# Tuning a minibinder against a Streptomyces DUF4333 protein

Our target was a DUF4333 domain-containing protein from Streptomyces: MLEADASPAAGAAFSEQLEYELRGRTLKMAGAPGATTATCPDGLESSKGTTTTCSVTYDGLKVEWTVRIGDNAAWSDQYVQYEATPNSGILTRDGVARLLYGNYSTMDYALCNDIPAAALVPLNTESKYRCEIVFPGKQPTGYASPVRATEAGPRAA

Our starting point was this 76-residue minibinder: SRLLTDYLPRGGDPEAQEAADEELFDFMIEQVREEGGDAVDEEEVEQLLRALDRASDAARREAIRDFARAVRERMQ

Modelled complex:
């Protein structure tokens, strides 16, 4: 499980709660450990209809999250619904490796074009990064498939 | 497709928030059961509940979100 640093204390300001949440979501998207920071506006209100943009960095790469606050939770006025949408995805060399070994636990190796340690890519669509999975006893065919960034981590397309 | 409404604590009242946190986890799980239907594996729900007994609140939230994402992926 990829987690940001220690979570905010109960009762911490709403902006701190949101910042921590978005750092975690950005780490999940990247699929690999990395340094994150997050900045939401100070004094952010949690009232229904509030919209804001928070800036999150992952190893220096910047993702902007658009956040909309919805209704109180049905079971407590201490929680609110929210939606958050990033303006970009992140692919990481280590995240792609973890994806591929997780999907193909018996693979020998993957041949990918030059995936950087981390890169900003369009979200939920094929990136320019492609990988071919090579199993033991086989030779590469030369046909690689794209990987894509999703909010839940990298996926093979 | 969205199975689970995401929630954030408002802050400002630590005792009220801690009381609400136990309700949060039960509510999130039930929401996934209701929305996920046949895609929900009840054995996974039982494993999740056991894992939550030993977890921090942050780990609980993330585990439930991961469960919801897995259910959503099966539906697609």
């Amino acid at each position: 499980m990829l987690e940001a640093d220690a979570s905010p204390a109960a009762g911490a300001a709403f902006s701190e709660q949101l910042e921590y949440e978005l750092r975690g979501r950005t780490l999940k998207m990247a699929g690999a450990p990395g340094a994150t920071t997050a900045t939401c506006p100070d004094g952010l209100e949690s009232s229904k209809g509030t919209t804001t943009t928070c800036s999150v960095t992952y190893d220096g790469l910047k993702v902007e999250w658009t956040v909309r606050i919805g209704d109180n939770a049905a079971w407590s006025d201490q929680y609110v619904q929210y939606e958050a949408t990033p303006n970009s995805g992140i692919l990481t060399r280590d995240g792609v490796a973890r994806l591929l070994y997780g999907n193909y636990s018996t693979m020998d190796y993957a041949l990918c074009n030059d995936i950087p340690a981390a890169a900003l890519v369009p979200l939920n669509t094929e990136s320019k990064y492609r990988c071919e999975i090579v199993f033991p006893g086989k030779q590469p065919t030369g046909y690689a498939s794209p990987v894509r960034a999703t909010e839940a981590g990298p996926r093979a397309a | 497709s969205r199975l689970l409404t995401d929630y954030l604590p408002r802050g400002g009242d630590p005792e009220a928030q801690e009381a609400a946190d136990e309700e949060l986890f039960d509510f999130m799980i039930e929401q996934v059961r209701e929305e996920g239907g046949d895609a929900v594996d009840e054995e996974e729900v039982e494993q999740l509940l056991r894992a939550l007994d030993r977890a921090s609140d942050a780990a609980r939230r993330e585990a439930i979100r991961d469960f919801a994402r897995a259910v959503r992926e099966r539906m697609q």

Let's walk through the site. A short binder strand paired with the target's strand at V80 and Y82, and the binder's R10 reached into the neighboring loops. The binder's first helix covered the target's A10, G11, W75 and Y79, while its third helix formed salt bridges with the target's E21 and K28.

All the structures and outcomes that follow were predicted by computer, and none was measured in a laboratory.

## 1. A55M

We begin with A55M, which was predicted to be helpful. Neither alanine nor methionine made a lasting target contact from this loop position. The binder's R61 gained a salt bridge to the target's E21, so the benefit may have been indirect. This mutant became the best design so far.

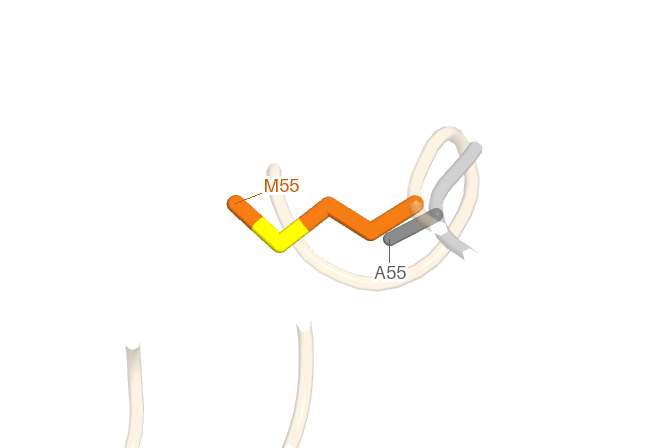
A55M, with the old binder overlaid on the new pose, shows the old side chain in gray and the new in orange, while target residues, blue in close-ups, lie too far away to appear. The close-ups each come from a single predicted structure, whose polar contacts are dashed; the text counts only contacts that most of the models share.

## 2. R10E+F27Q

R10E+F27Q was expected to hurt badly, and the mutant could not be placed reliably on the target. The binder's R10 had hydrogen-bonded to the target's S46, N72 and the backbone of D77, while F27, in the first helix, had leaned on the target's W75. Glutamate cannot donate hydrogen bonds as arginine does, and glutamine has no aromatic ring, so either edit could have been responsible.

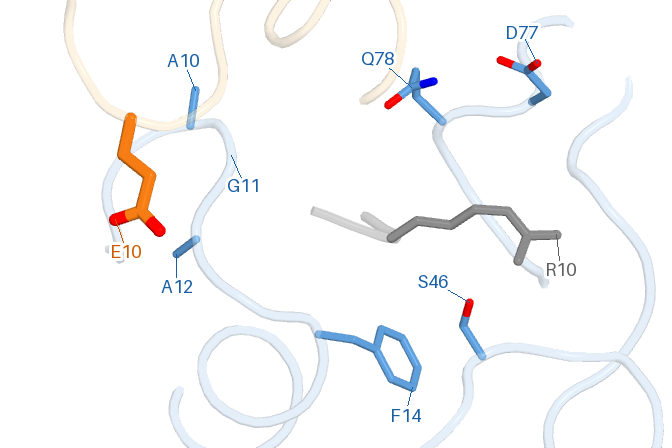
R10E is overlaid on the earlier pose, near the target's F14, S46, D77 and Q78.

## 3. A20T+E23F

Next came A20T+E23F, predicted to diminish binding sharply. Both edits lay in the first helix. Threonine kept alanine's contact with the target's Y79 but lost Q78, and phenylalanine found no steady partner where glutamate had touched the target's W75. Perhaps the branched threonine suited this helix poorly, though the pair did not isolate it.

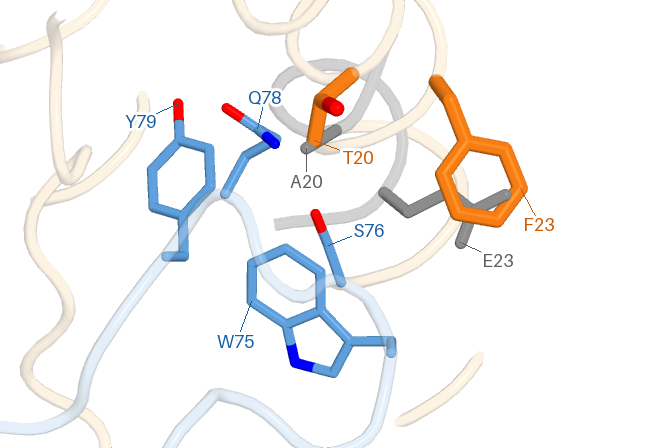
A20T+E23F is shown with the target's W75, S76, Q78 and Y79.

## 4. Y7W

Y7W underperformed in silico. From the binder's strand, tyrosine had touched the target's A73, W75, Y79 and Q81, of which tryptophan kept only W75 and Y79. The binder's T5 and D6 also lost their respective contacts with the target's Q81 and R25, suggesting that in this design the larger ring unsettled the strand.

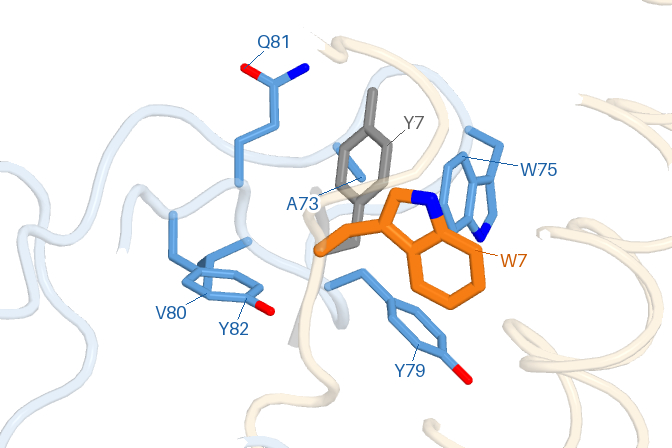
Y7W appears beside the target's A73, W75, Y79 and Q81.

## 5. A20N+L24K

A20N+L24K, back in the first helix, was predicted to be harmful. Asparagine traded the target's Q78 for W75 and S76, while lysine lay against the target's W75 and Y79, as leucine had. The contacts offered no clear explanation, although partly burying polar groups against those rings may have been costly.

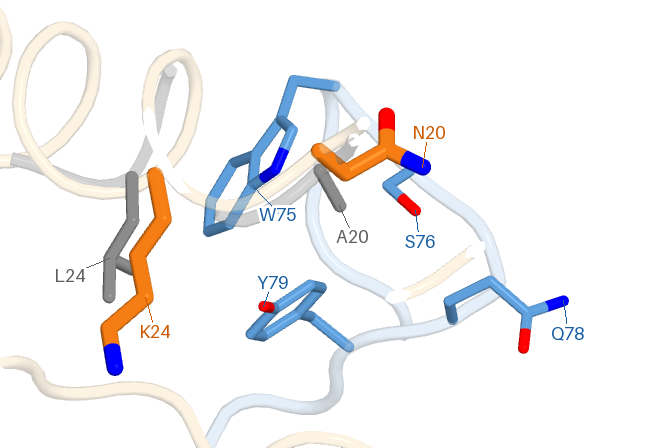
A20N+L24K is drawn with the target's W75, S76, Q78 and Y79.

## 6. Y7E+G11Q

With Y7E+G11Q, binding was predicted to diminish greatly, and no trustworthy pose emerged. The binder's strand lost the ring that had rested against the target's W75 and Y79. Its loop also lost a glycine that had only grazed the target's G11 and A12, but whose flexibility may have mattered.

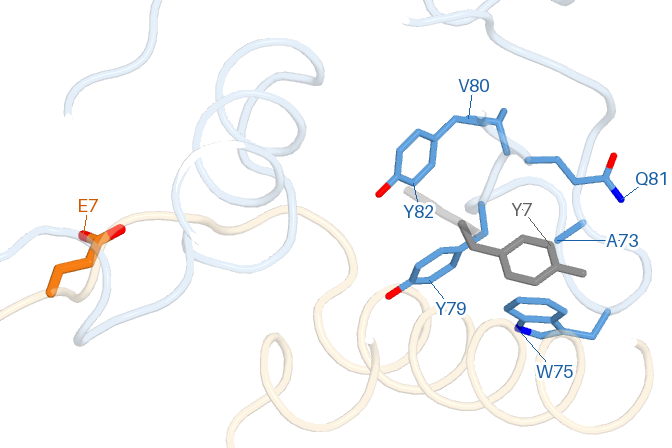
Y7E is superimposed on the earlier pose, by the target's A73, W75, Y79 and Q81.

## 7. P9A+E23A

P9A+E23A was predicted to be harmless, though no improvement. In the strand, A9 kept the target's Y79 but let go of the target's Q17, which the binder's L8 picked up. In the first helix, A23 merely brushed the target's W75. Neither original side chain seemed essential, but the best design so far still carried only A55M.

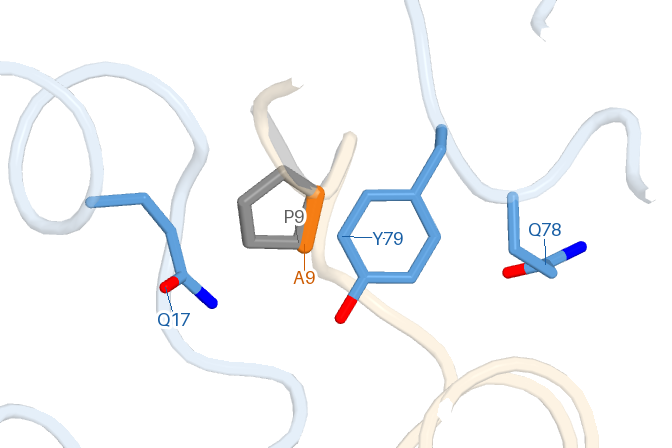
P9A is shown with the target's Q17, Q78 and Y79.

## 8. Q17S+A20P

Q17S+A20P underperformed by a wide margin in silico. The short serine lost glutamine's hydrogen bond to the backbone of the target's G11, and proline lost alanine's contacts with the target's Q78 and Y79. The binder's P14 also came away from the target's A10 and G11. Proline interrupts helical hydrogen bonding, so a distorted first helix was one plausible cause.

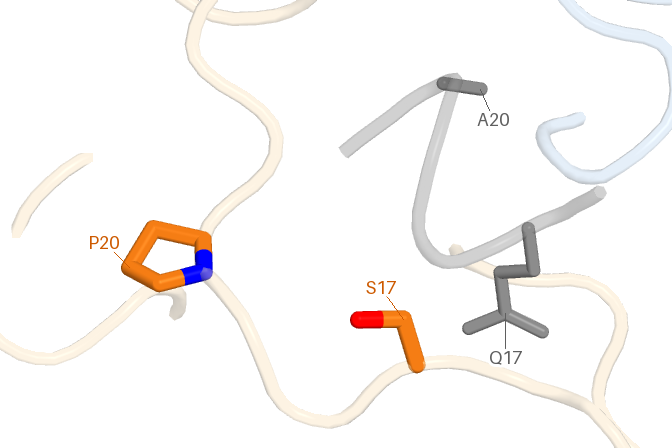
Q17S+A20P is shown with the old binder overlaid on the new pose and no target residue near enough to draw.

## 9. Y7D+E62R

Y7D+E62R was expected to be very harmful, and it yielded no dependable pose. Once again, an acid replaced the strand's aromatic ring. In the third helix, arginine replaced a glutamate that had touched the target's K28, potentially bringing like charges together. We cannot separate those effects.

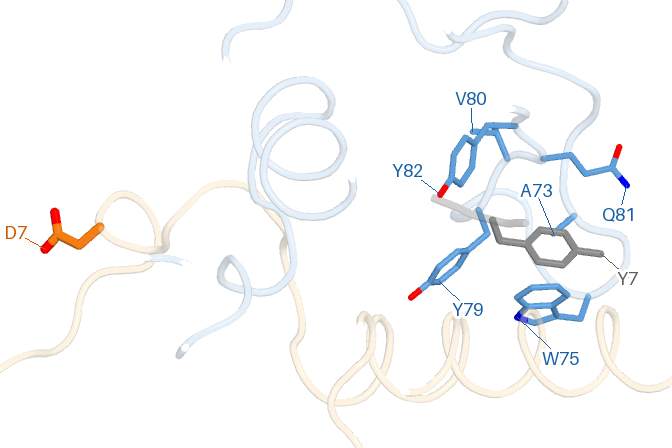
Y7D is overlaid on the earlier pose, beside the target's A73, W75, Y79 and Q81.

## 10. L24F+E62F

L24F+E62F was predicted to boost binding. In the first helix, F24 kept leucine's partners, the target's W75 and Y79. In the third, position 62 left the target's K28 and settled against Y20, E21 and G24, where glycine's lack of a side chain may have left room for a ring. The binder's E73 gained a salt bridge to the target's R155, while its R61 lost the one to the target's E21. Neither edit could claim sole credit, and both joined A55M in the best design so far.

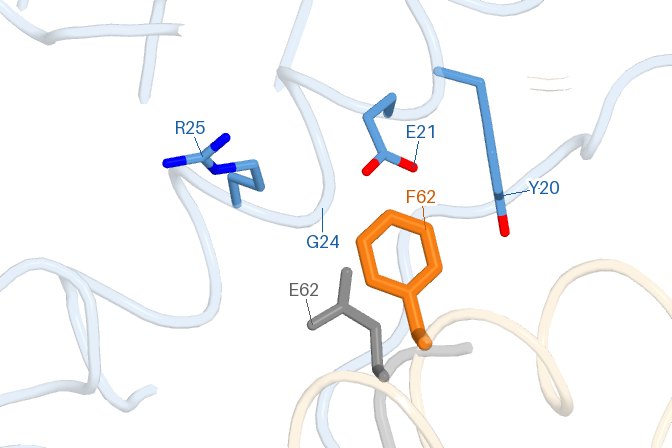
E62F, with the old binder overlaid on the new pose, appears by the target's Y20, E21, G24 and R25.

## 11. A20W

A20W was expected to hurt. Tryptophan reached the same target residues as alanine, Q78 and Y79, but the binder's A16 lost its packing against the former, and its Y7 and D21 against the latter. The bulky ring probably crowded its neighbors.

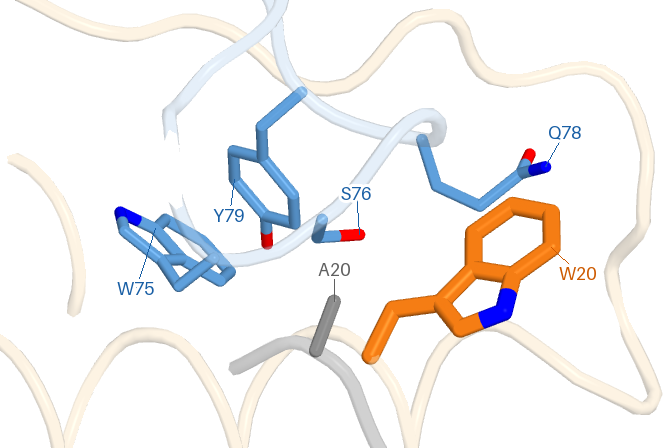
A20W is drawn with the target's W75, S76, Q78 and Y79.

## 12. Y7V+E73A

In silico, Y7V+E73A underperformed. Valine still lay along the target's strand, losing the target's A73 but adding W75 and V80. In the binder's third helix, alanine gave up the salt bridge to the target's R155. The missing ring, the missing charge or both could have accounted for the decline.

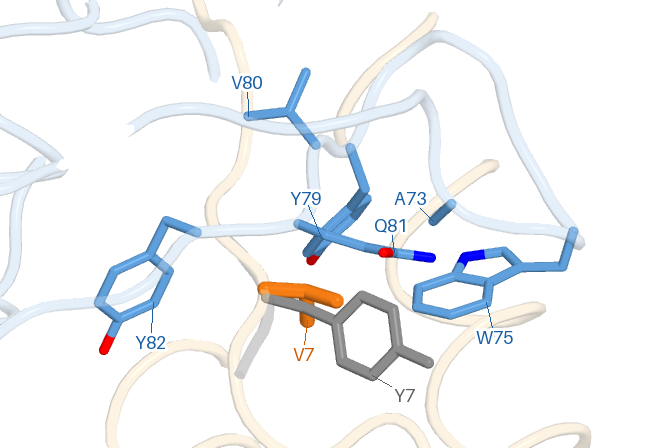
Y7V appears with the target's A73, W75, Y79, V80 and Q81.

## 13. T5S

T5S was predicted to diminish binding. Serine, in the loop before the binder's strand, still touched the target's Q81, but the binder's Y7 and D21 no longer nestled against the target's Y79. Threonine's methyl group may have steadied the region, though the local contact did not explain the result.

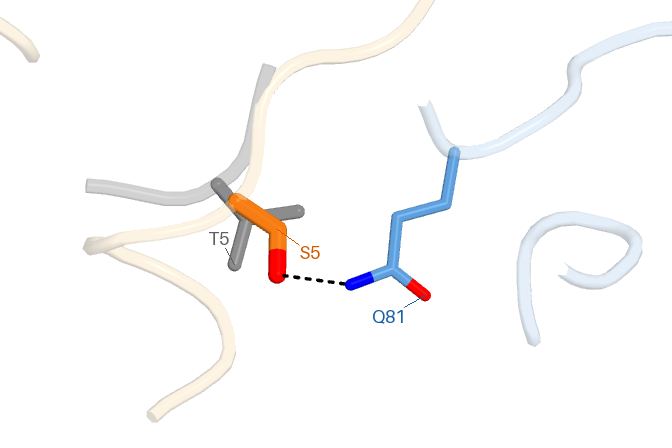
T5S is shown beside the target's Q81.

## 14. G12S+P14E

G12S+P14E was predicted to be harmful. In the loop, glycine's backbone hydrogen bond to the target's G11 gave way to a bond from serine to the target's Q78. At the start of the first helix, glutamate kept the target's A10 but also lost G11. Glycine and proline may have shaped this turn to fit the target's loop.

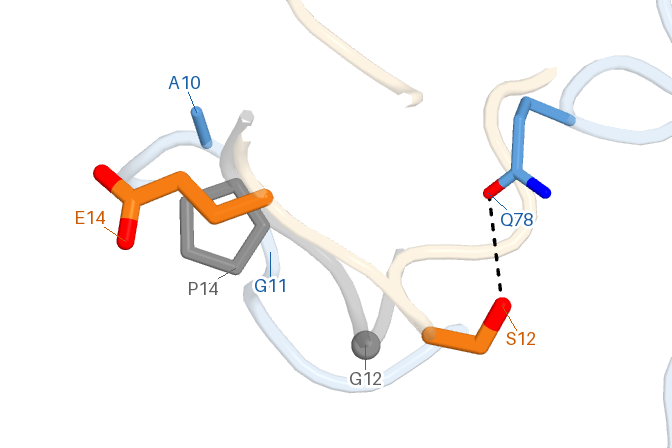
G12S+P14E is drawn with the target's A10, G11 and Q78.

## 15. Y7W+L8M

Y7W+L8M outperformed the best design so far in silico. Tryptophan kept the target's A73, Y79 and Q81 and added V80. Flexible methionine preserved leucine's contacts with the target's F14, L18, E21 and Y82, held the backbone bond to V80, and also reached the target's Q17.

Remember that Y7W alone had been predicted to hurt. Methionine may have helped accommodate the ring, but the binder had also acquired F24 and F62 since then. Both strand edits were carried forward.

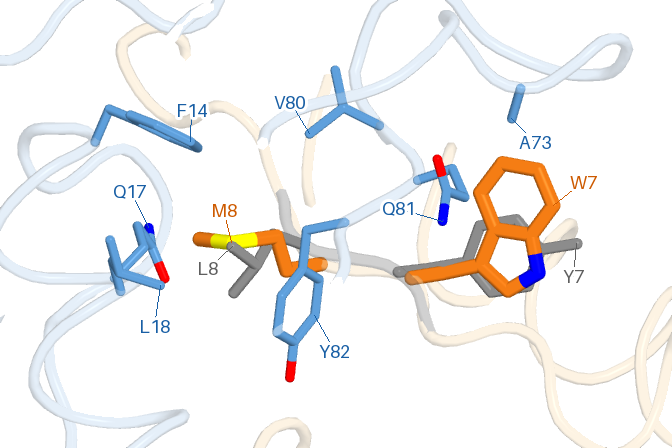
Y7W+L8M is shown among the target's F14, Q17, L18, A73, V80, Q81 and Y82.

## 16. F27S+S56L

F27S+S56L was expected to hurt severely. Serine in the first helix lost phenylalanine's contact with the target's W75, and the binder's E23 slipped off that ring too. In the loop before the third helix, leucine could not replace the hydrogen bond from S56 to the target's E3. Each edit removed an interaction, so the blame could not be assigned.

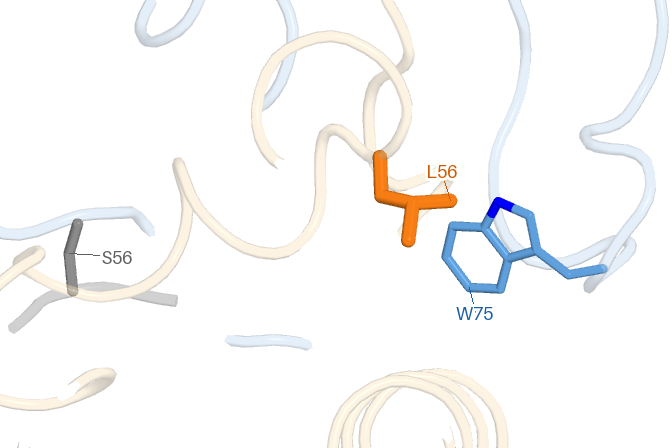
S56L is shown with the old binder overlaid on the new pose and the target's W75 drawn.

## 17. M8L+Q17E

For M8L+Q17E, the prediction was greatly diminished binding. Leucine retained all of methionine's contacts in the strand. In the first helix, glutamate still met the target's A10 and G11 but lost a hydrogen bond to the target's own Q17, and the helix lost some packing against the target's W75 and Y79. That cast suspicion on the new charge without isolating it.

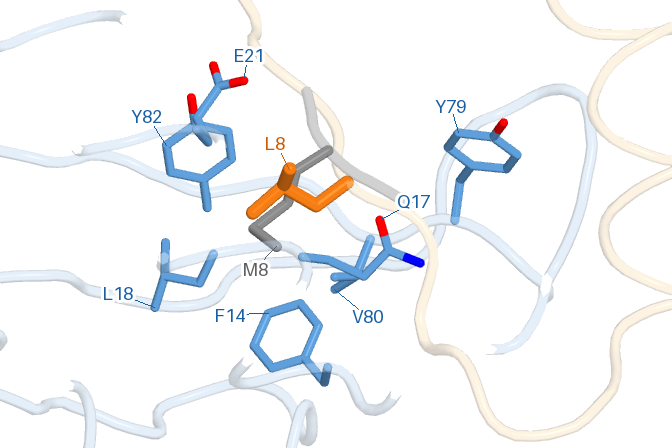
M8L appears among the target's F14, Q17, L18, E21 and Y82.

## 18. Q17E+F27Y

Q17E+F27Y was predicted to be harmless, roughly matching the best design so far without replacing it. Glutamate kept the bond to the backbone of the target's G11 but lost the target's A10 and Q17. Tyrosine rested on the target's W75, as phenylalanine had. These contacts did not reveal why the losses were tolerated.

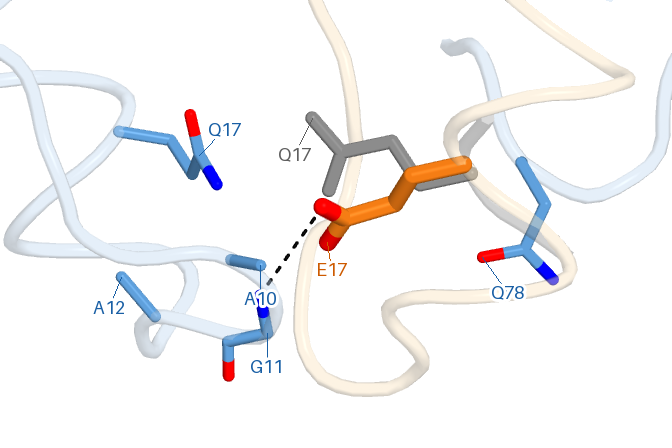
Q17E is drawn with the target's A10, G11, A12, Q17 and Q78.

## 19. Q17E

Q17E by itself was predicted to be very harmful. Glutamate hydrogen-bonded to the target's Q17 but lost the target's A10 and G11. Unlike glutamine, its side chain cannot donate a hydrogen bond, and its charge may have suited this loop poorly. Comparison with the previous mutant suggested that F27Y had offset the penalty, by a route the contacts did not show. The edit was not kept.

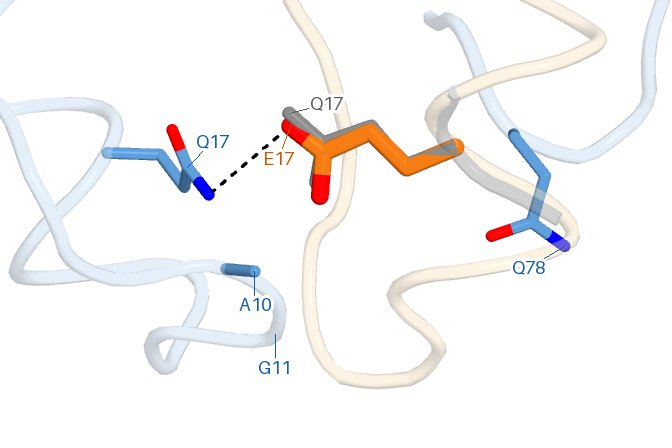
Q17E is shown beside the target's A10, G11, Q17 and Q78.

## What this target wants from a binder

The overall best design carried Y7W+L8M+L24F+A55M+E62F. It far outperformed the start in silico, and its interface was predicted with confidence.

Here is its sequence: SRLLTDWMPRGGDPEAQEAADEEFFDFMIEQVREEGGDAVDEEEVEQLLRALDRMSDAARRFAIRDFARAVRERMQ

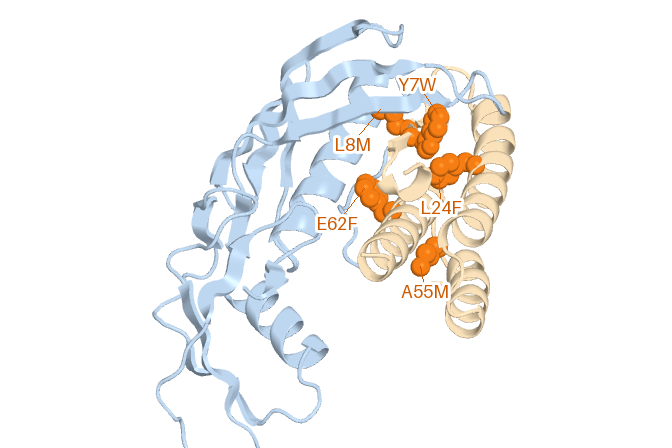
The final complex shows the target in pale blue, the binder in pale orange and the side chains that differ from the start as orange spheres.

So what should you take away? The predictions favored a binder strand paired with the target's V80 and Y82. It carried an aromatic ring at position 7 and methionine or leucine at 8, against the target's F14 and L18. Tryptophan at 7 was favored only in a design that also had M8, F24 and F62. Beyond the strand, the preferred designs retained arginine at 10 for hydrogen bonding, glycine at 12 and proline at 14 around the turn, and neutral glutamine at 17.

Over the target's W75 and Y79, the predictions favored a small alanine at binder position 20 and aromatic rings at 24 and 27. Against the target's helix, they favored phenylalanine at 62, with the binder's R61, R65 and D66 meeting opposite charges. Threonine at 5 and methionine at 55 were each preferred in single edits, for less obvious reasons.

The predictions argued against a bulky ring at binder position 20 and against glutamate at 17 on its own. Acids at 7 or 10, proline or polar residues at 20, and loss of the ring at 27 also looked worth avoiding, although each was seen only alongside another edit.